# A minibinder against a Nocardioides cupin: mutations at the interface

The binder covers a patch of β-strands and neighbouring loops on a quercetin dioxygenase-like cupin family protein from Nocardioides. The strands present hydrophobic, hydroxyl-bearing and basic side chains, and the loops add further polar and charged groups. Every binding call comes from a predicted interface, so structures and outcomes alike are computed, not measured.

Target sequence: MEAVSLVRLGHEHLSRAAGATAGRSSVTVHGGQGYALHQTLIALAAGHGLDEHRHTGEATLQVVHGTVDLVTSDETVRLRTGDHAVVPAAAHSVAASEDSVVLLTTTAGH

Starting binder, 81 residues: RTFSYDEVKAIFEENAGEDFDFDILMIQAGLPGGRLTRAQALEFLAAVDRSIRRPGNYTREEARRIRAARRRLARLVRRSR

The two are predicted to dock like this:
Amino acid sequence: MEAVSLVRLGHEHLSRAAGATAGRSSVTVHGGQGYALHQTLIALAAGHGLDEHRHTGEATLQVVHGTVDLVTSDETVRLRTGDHAVVPAAAHSVAASEDSVVLLTTTAGH
Amino acid sequence: RTFSYDEVKAIFEENAGEDFDFDILMIQAGLPGGRLTRAQALEFLAAVDRSIRRPGNYTREEARRIRAARRRLARLVRRSR
């Protein structure tokens, strides 16, 4: 068993995001074959984000660093360092107003 | 036939390189990891197509490499019938 610093890993991936055309970088922290739970660390350069999408299972978003907006057709919820949100089943996008690192936790849908 | 997460990831890393945001596109396809059914692989291919079509997401060279990886996965999906 090995612990991972989400802060240090997030800093590394923010550097990668800055060099990426799409302004983002990610790494799987936990998941893969045989696991029900999946966790992806996502670094977003300021002004970049995740395109509109849906999750087929349950999902949560935790802000490790920075500020992101969780956007649906009906509302925008601003999340800052330390905030946690349950991600809606409805289509949503994520937009970073500053360099940000988030942890997305998902399960397989039905 | 199912496709392992690692198998699909290797196809994209080999052709598109580290600039390709594989995990994010899996997420945007609603695929949190694990093995993919044929239907789920088709969903992933659709997510790749949307990402390539979005202006400014990739350079021309990056998009070319991603399309090559996409074609390889599409061939595997066709053979899985």
């Amino acid at each position: 068993m090995e612990a991972v610093s989400l802060v240090r890993l997030g800093h590394e991936h923010l550097s990668r995001a800055a060099g990426a055309t799409a302004g983002r970088s990610s790494v799987t922290v936990h998941g893969g074959q045989g696991y029900a739970l999946h966790q992806t660390l996502i670094a977003l350069a300021a002004g970049h984000g995740l395109d509109e999408h849906r999750h087929t299972g349950e999902a949560t978003l935790q802000v490790v660093h920075g500020t992101v907006d969780l956007v649906t057709s009906d509302e925008t919820v601003r999340l800052r360092t330390g905030d946690h949100a349950v991600v809606p089943a409805a289509a949503h996008s994520v937009a970073a107003s500053e360099d940000s690192v988030v942890l997305l936790t998902t399960t397989a849908g039905h | 036939r199912t496709f392992s997460y690692d198998e699909v990831k290797a196809i994209f890393e080999e052709n598109a390189g580290e600039d390709f945001d594989f995990d994010i596109l899996m997420i945007q396809a609603g695929l949190p990891g694990g093995r993919l059914t044929r239907a789920q692989a088709l969903e992933f291919l659709a997510a790749v197509d949307r990402s390539i079509r979005r202006p400014g997401n990739y350079t021309r060279e990056e998009a070319r490499r991603i399309r090559a990886a996409r074609r390889r996965l599409a061939r595997l999906v066709r053979r899985s019938r």

At the start, the binder's second helix lies against the strands. Its I24 and I27 make hydrophobic contacts, while D23 and Q28 form hydrogen bonds. Just before this helix, binder D21 pairs with target R24, and just after it, binder P32 meets target H38. Each variant is built on, and compared with, the best design so far, called the working design.

## P32->V

P32->V in the binder is expected to raise affinity for the target. The loop proline rests against target H38 and A108 and makes a backbone hydrogen bond to H38. Valine gives up that bond but keeps both neighbours and also reaches target T107, while binder Q28 loses touch with target H53. A branched side chain on a less constrained backbone may fit this edge of the site better. The mutation joins the working design.

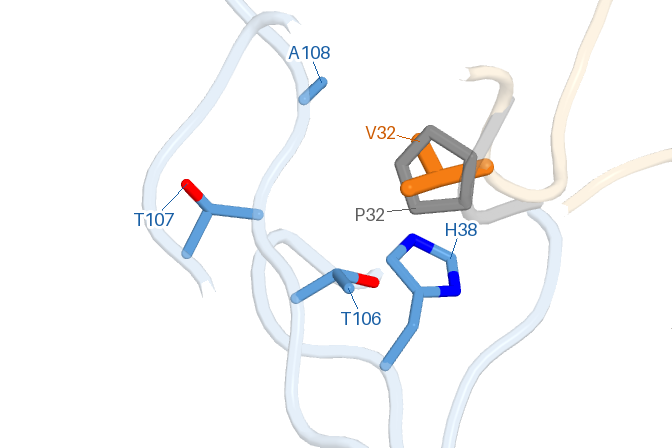
Binder P32->V beside target H38, T106, T107 and A108, with the old side chain in gray, the new one in orange and target residues in blue. Here and below, any dashes link polar atoms that lie close in one sampled model; the description keeps to bonds found in a majority of the models.

## N15->L + N57->Q

With N15->L + N57->Q, the models suggest that the binder may well bind more avidly. Position 15, in the first helix, has no lasting contact with the target as either residue. Loop position 57 keeps its backbone hydrogen bond to target A22, and binder D21 gains packing against target R24. These contacts do little to explain the gain. Leucine may stabilize the helix, but neither mutation is tested alone. Both are carried forward.

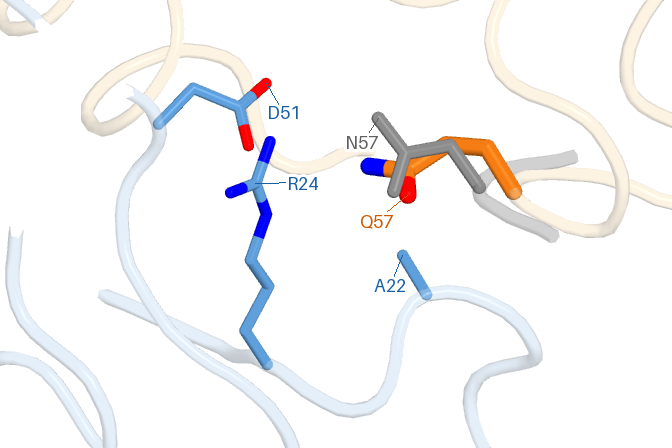
Binder N57->Q with target A22, R24 and D51.

## D23->Y

The predicted effect of D23->Y is a large drop in affinity. The aspartate, in the second helix, hydrogen-bonds to target T28, whereas the tyrosine variant has no reliably modelled binding pose. A short hydrogen-bond acceptor probably suits this close approach to the strand better than a bulky ring. D23 stays.

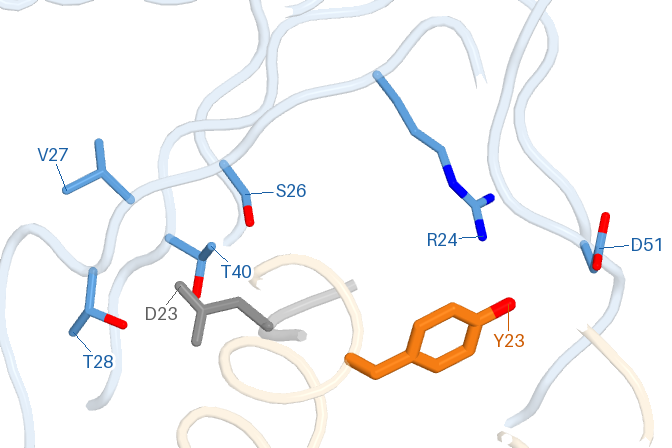
Binder D23->Y, laid onto the earlier design's pose, with target R24, S26, V27, T28, T40 and D51.

## D23->Y + Q28->Y

D23->Y + Q28->Y in the binder is expected to lower affinity sharply. Besides the aspartate's bond to target T28, this variant removes a glutamine that hydrogen-bonds to target R24 and to the backbone of target D51. Again the complex cannot be modelled with confidence. Since D23->Y alone has a similar effect, the result says little about position 28. Neither mutation is kept.

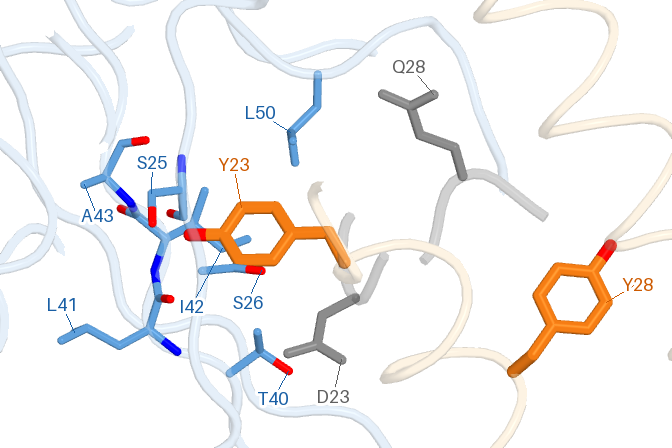
Binder D23->Y + Q28->Y, laid onto the earlier design's pose, with target S25, S26, T40, L41, I42, A43 and L50.

## S51->D

With S51->D, the binder may well hold the target more tightly, according to the prediction. The serine, in the third helix, only grazes target R24, but the aspartate forms a salt bridge with it. Binder D21 lets go of that arginine and instead hydrogen-bonds to the side chain and backbone of target S26. The new charge also lies near target D51, but the pairing and rearrangement apparently outweigh any repulsion. The working design takes up the mutation.

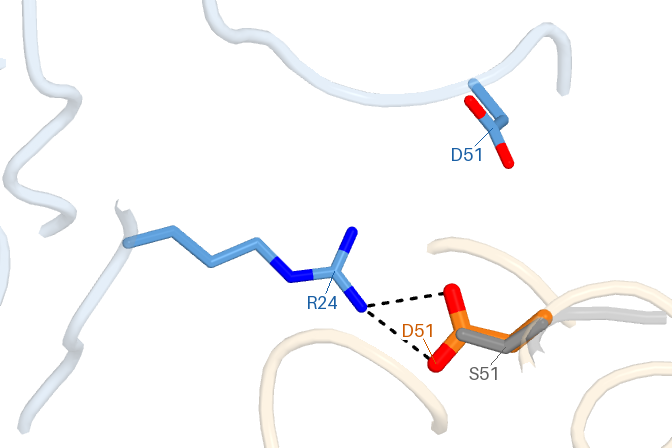
Binder S51->D with target R24 and D51.

## Y5->F

In the model, Y5->F leaves affinity about where it is. This tyrosine in the first helix only brushes target T28 and Q33, and phenylalanine makes no persistent contact. The hydroxyl seems to contribute little in this working design, which retains Y5.

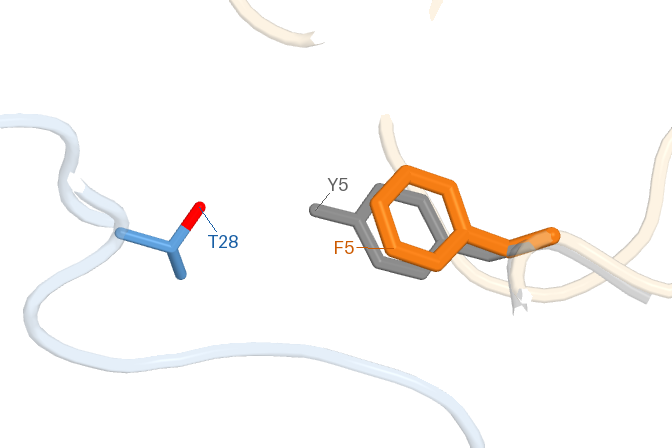
Binder Y5->F with target T28.

## Q28->F

Q28->F in the binder is expected to reduce affinity greatly. The glutamine lies against target D51 and hydrogen-bonds to its backbone and to target R24. Phenylalanine can make neither bond, and the variant gives no dependable pose. A rigid, nonpolar ring is probably a poor match for this polar loop. Q28 stays.

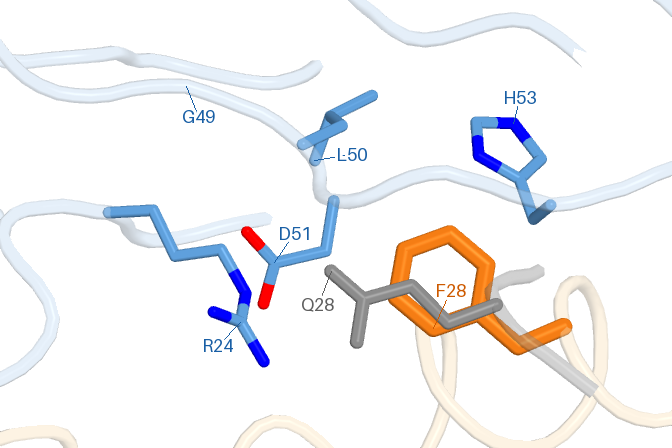
Binder Q28->F with target R24, G49, L50, D51 and H53.

## I24->A + L42->R

With I24->A + L42->R, the binder is predicted to bind more avidly. Binder I24 touches target R24, S26, I42 and L50, and alanine keeps only the contact with R24. Binder position 42, in the third helix, stays clear of the target before and after.

The polar network shifts as well. Binder D21 regains its salt bridge with target R24 and binder Y5 now hydrogen-bonds to target T28, while binder Q28 and Y58 lose their hydrogen bonds to the arginine. The smaller residue may let the helix settle differently, or the new arginine may favor the binder's own fold. The credit cannot be divided, and both mutations are carried forward.

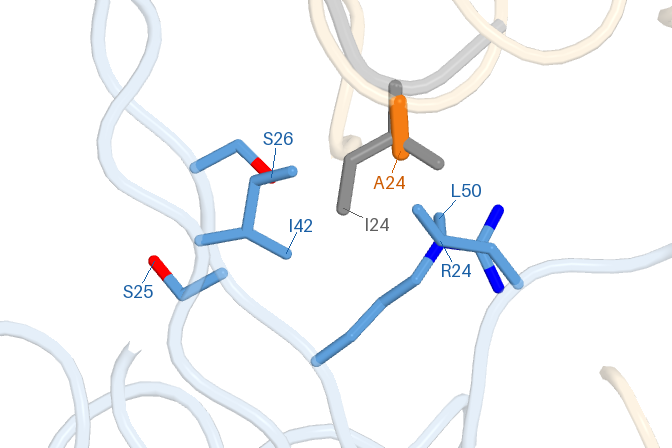
Binder I24->A with target R24, S25, S26, I42 and L50.

## R35->L

The computed effect of R35->L on affinity is close to none. Either side chain at this loop position leans against target Q33, which suggests that the contact does not need a charge. Elsewhere, binder D21 gains a hydrogen bond to the backbone of target S25, and binder D23 loses contact with target T40. The working design keeps R35.

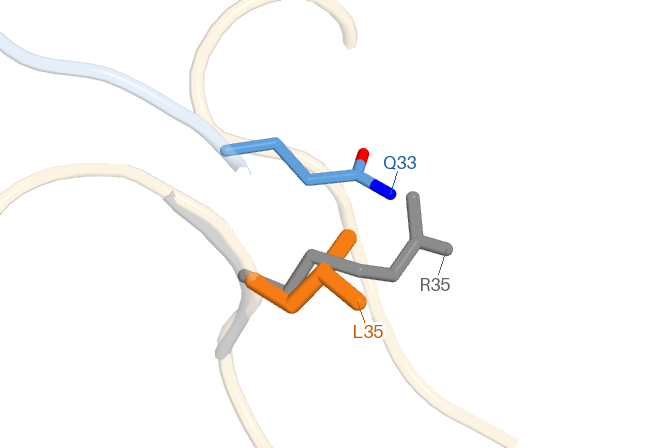
Binder R35->L with target Q33.

## Y5->F + G30->E

Y5->F + G30->E in the binder is expected to lower affinity. The loop glycine makes only glancing contact with target R54 and T56, and glutamate adds packing and a salt bridge with that arginine. However, phenylalanine cannot keep the hydrogen bond that binder Y5 now makes to target T28, and binder D23 leaves target T40 for V27.

The earlier neutral prediction for Y5->F predates that hydrogen bond, so either mutation could be responsible. The new salt bridge does not make up the loss, and both are dropped.

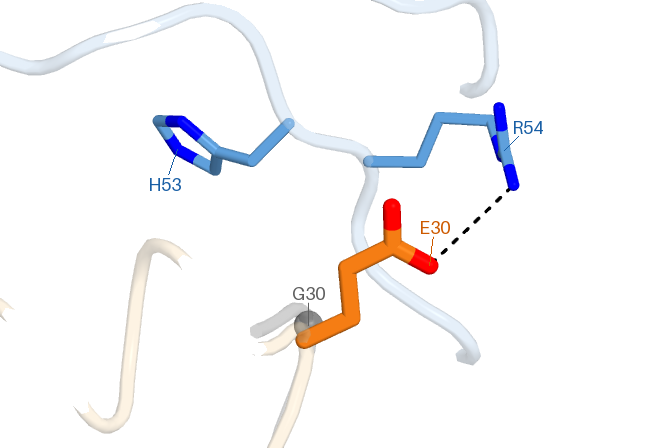
Binder G30->E with target H53 and R54.

## I27->L + R35->F

With I27->L + R35->F, the models suggest that the binder may well bind far less avidly. Binder I27 nests among target T40, I42, H53 and L104, and leucine retains only L104. Binder D23 loses T40 and its hydrogen bond to the backbone of target T28, and binder Q28 shifts its packing from target D51 to H53.

Phenylalanine at binder position 35 still meets target Q33. The altered branching at position 27 is therefore the likelier cause, although this variant does not isolate it. Neither mutation is adopted.

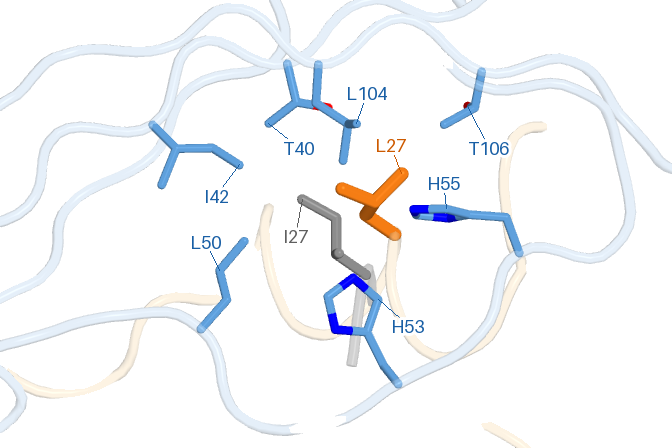
Binder I27->L with target T40, I42, L50, H53, H55, L104 and T106.

## G34->S + D51->Y

The predicted result of G34->S + D51->Y is a steep fall in affinity. Serine in the binder's loop makes fuller contact with target G32 and Q33 than glycine does. Tyrosine at binder position 51 gives up the salt bridge with target R24 and only skims target D51. Binder Y5 also loses its bond to target T28, and binder V32 its contact with target A108.

Losing the charge pair is a plausible cause, given the predicted gain from S51->D, but the serine may also distort its loop. The working design is unchanged.

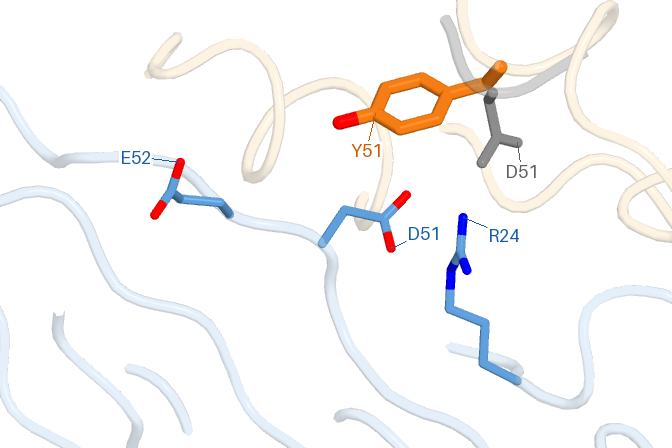
Binder D51->Y with target R24, D51 and E52.

## I27->M

I27->M in the binder is expected to weaken binding greatly. Methionine keeps target L104 and reaches L50, but loses T40, I42 and H53. As in the leucine variant, binder D23 parts from target T40 and the T28 backbone, and binder Q28 moves toward target H53. This time a single mutation produces the pattern. Hydrophobicity alone seems insufficient, and the β-branched shape of isoleucine probably seats the helix. I27 stays.

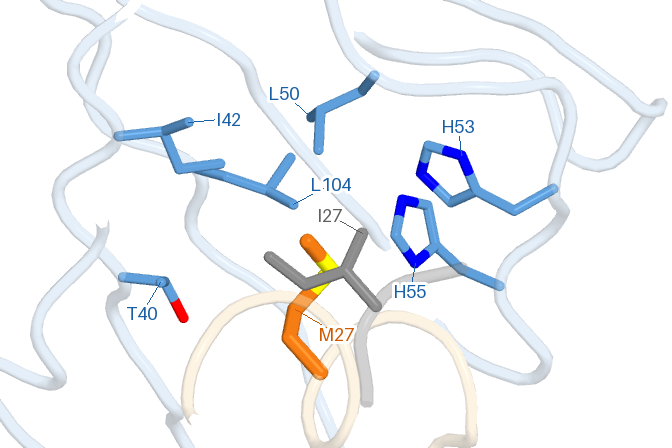
Binder I27->M with target T40, I42, L50, H53, H55 and L104.

## G30->A

With G30->A, the binder is predicted to bind far less avidly. The glycine has only slight contact with target R54 and T56, yet adding a methyl group leaves no credible pose. The loop after the second helix may need a backbone conformation that favors glycine. Simple crowding is a less convincing explanation, since the larger glutamate still docks, perhaps helped by its salt bridge. G30 is retained.

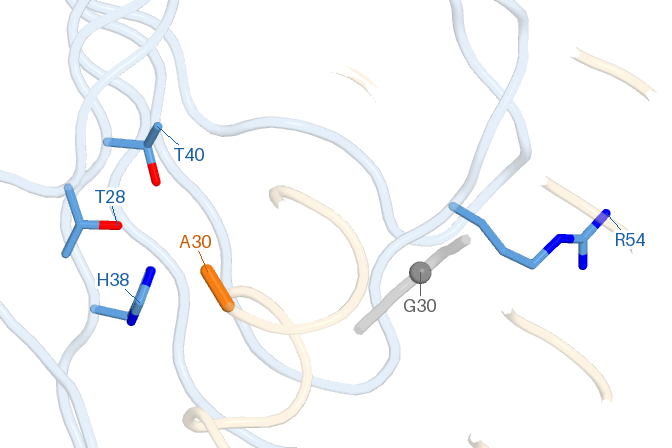
Binder G30->A, laid onto the earlier design's pose, with target T28, H38, T40 and R54.

## R35->L + Q57->E

In the model, R35->L + Q57->E lowers affinity by a wide margin. Leucine keeps the contact with target Q33, and binder D23 again loses target T40. Binder Q57 by now only grazes target T21, A22 and R24. Glutamate lies against A22, makes a backbone hydrogen bond to it and forms a salt bridge with R24.

R35->L alone is about neutral in the same working design, which points to Q57->E or to the combination. The added contacts do not explain the loss. One possibility is that the glutamate competes with binder D21 and D51 for the same arginine. Both mutations are discarded.

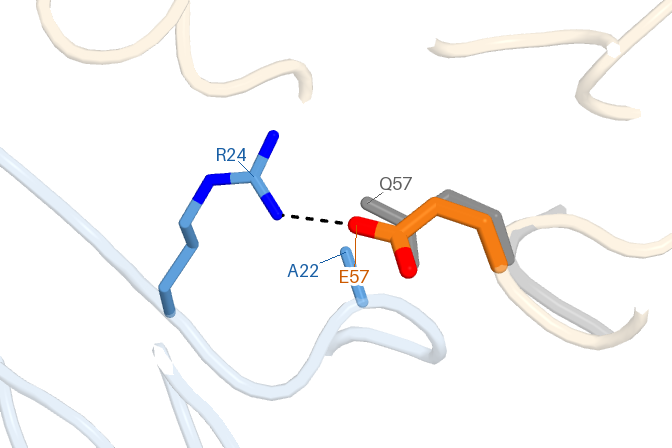
Binder Q57->E with target A22 and R24.

## Q28->S

Q28->S in the binder is expected to cost a great deal of affinity. The glutamine now rests against target L50 and D51 and hydrogen-bonds to the D51 backbone. With serine, the binder finds no convincing placement. Serine is polar but probably too short to reach the loop, and together with the phenylalanine result this suggests a need for both reach and hydrogen bonding. Q28 stays.

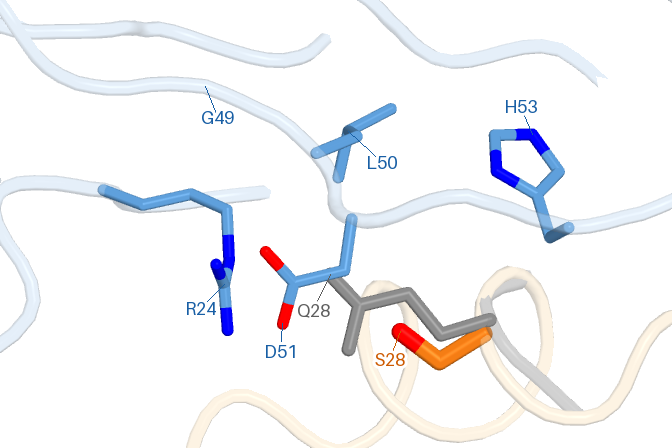
Binder Q28->S with target R24, G49, L50, D51 and H53.

## The final design

The best design overall carries N15->L + I24->A + P32->V + L42->R + S51->D + N57->Q. Its interface is modelled with confidence, and it is predicted to bind far better than the starting binder.

Final sequence: RTFSYDEVKAIFEELAGEDFDFDALMIQAGLVGGRLTRAQAREFLAAVDRDIRRPGQYTREEARRIRAARRRLARLVRRSR

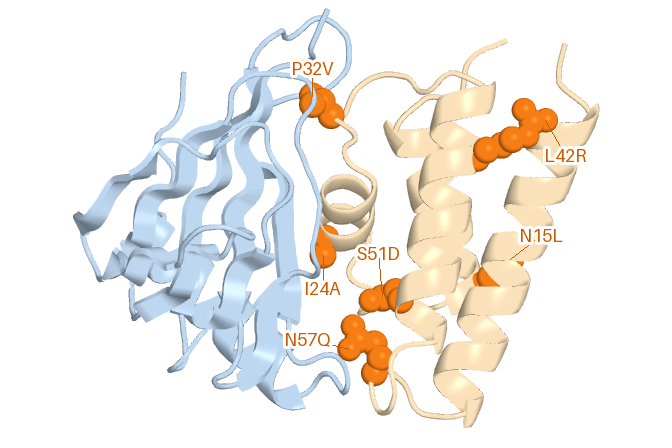
The whole final complex, with the target in pale blue, the binder in pale orange and the side chains that differ from the start as orange spheres.

## What this target wants from a binder

The predictions favor an interface carried by the binder's second helix. They call for isoleucine at position 27, set among target T40, I42, H53 and L104. On either side they favor a short acceptor, D23, for target T28, and a longer amide, Q28, for the backbone of target D51. Alanine suffices at binder position 24, at least alongside R42.

Around this core, the predictions favor aspartate at binder position 51, which shares target R24 with binder D21. They also prefer valine at position 32, against target H38 and A108, and glycine at position 30. Binder Y5, R54 and E62 make polar contacts with target T28, D51 and T21 respectively, although their individual worth is not established. Binder position 35 accepts arginine or leucine.

The models disfavor the aromatic replacements tried at binder positions 23 and 28, a short side chain at 28, other hydrophobic shapes at 27 and replacement of G30. They also caution against adding salt bridges for their own sake: variants with glutamate at binder position 30 or 57 gain one, yet are predicted to bind more weakly.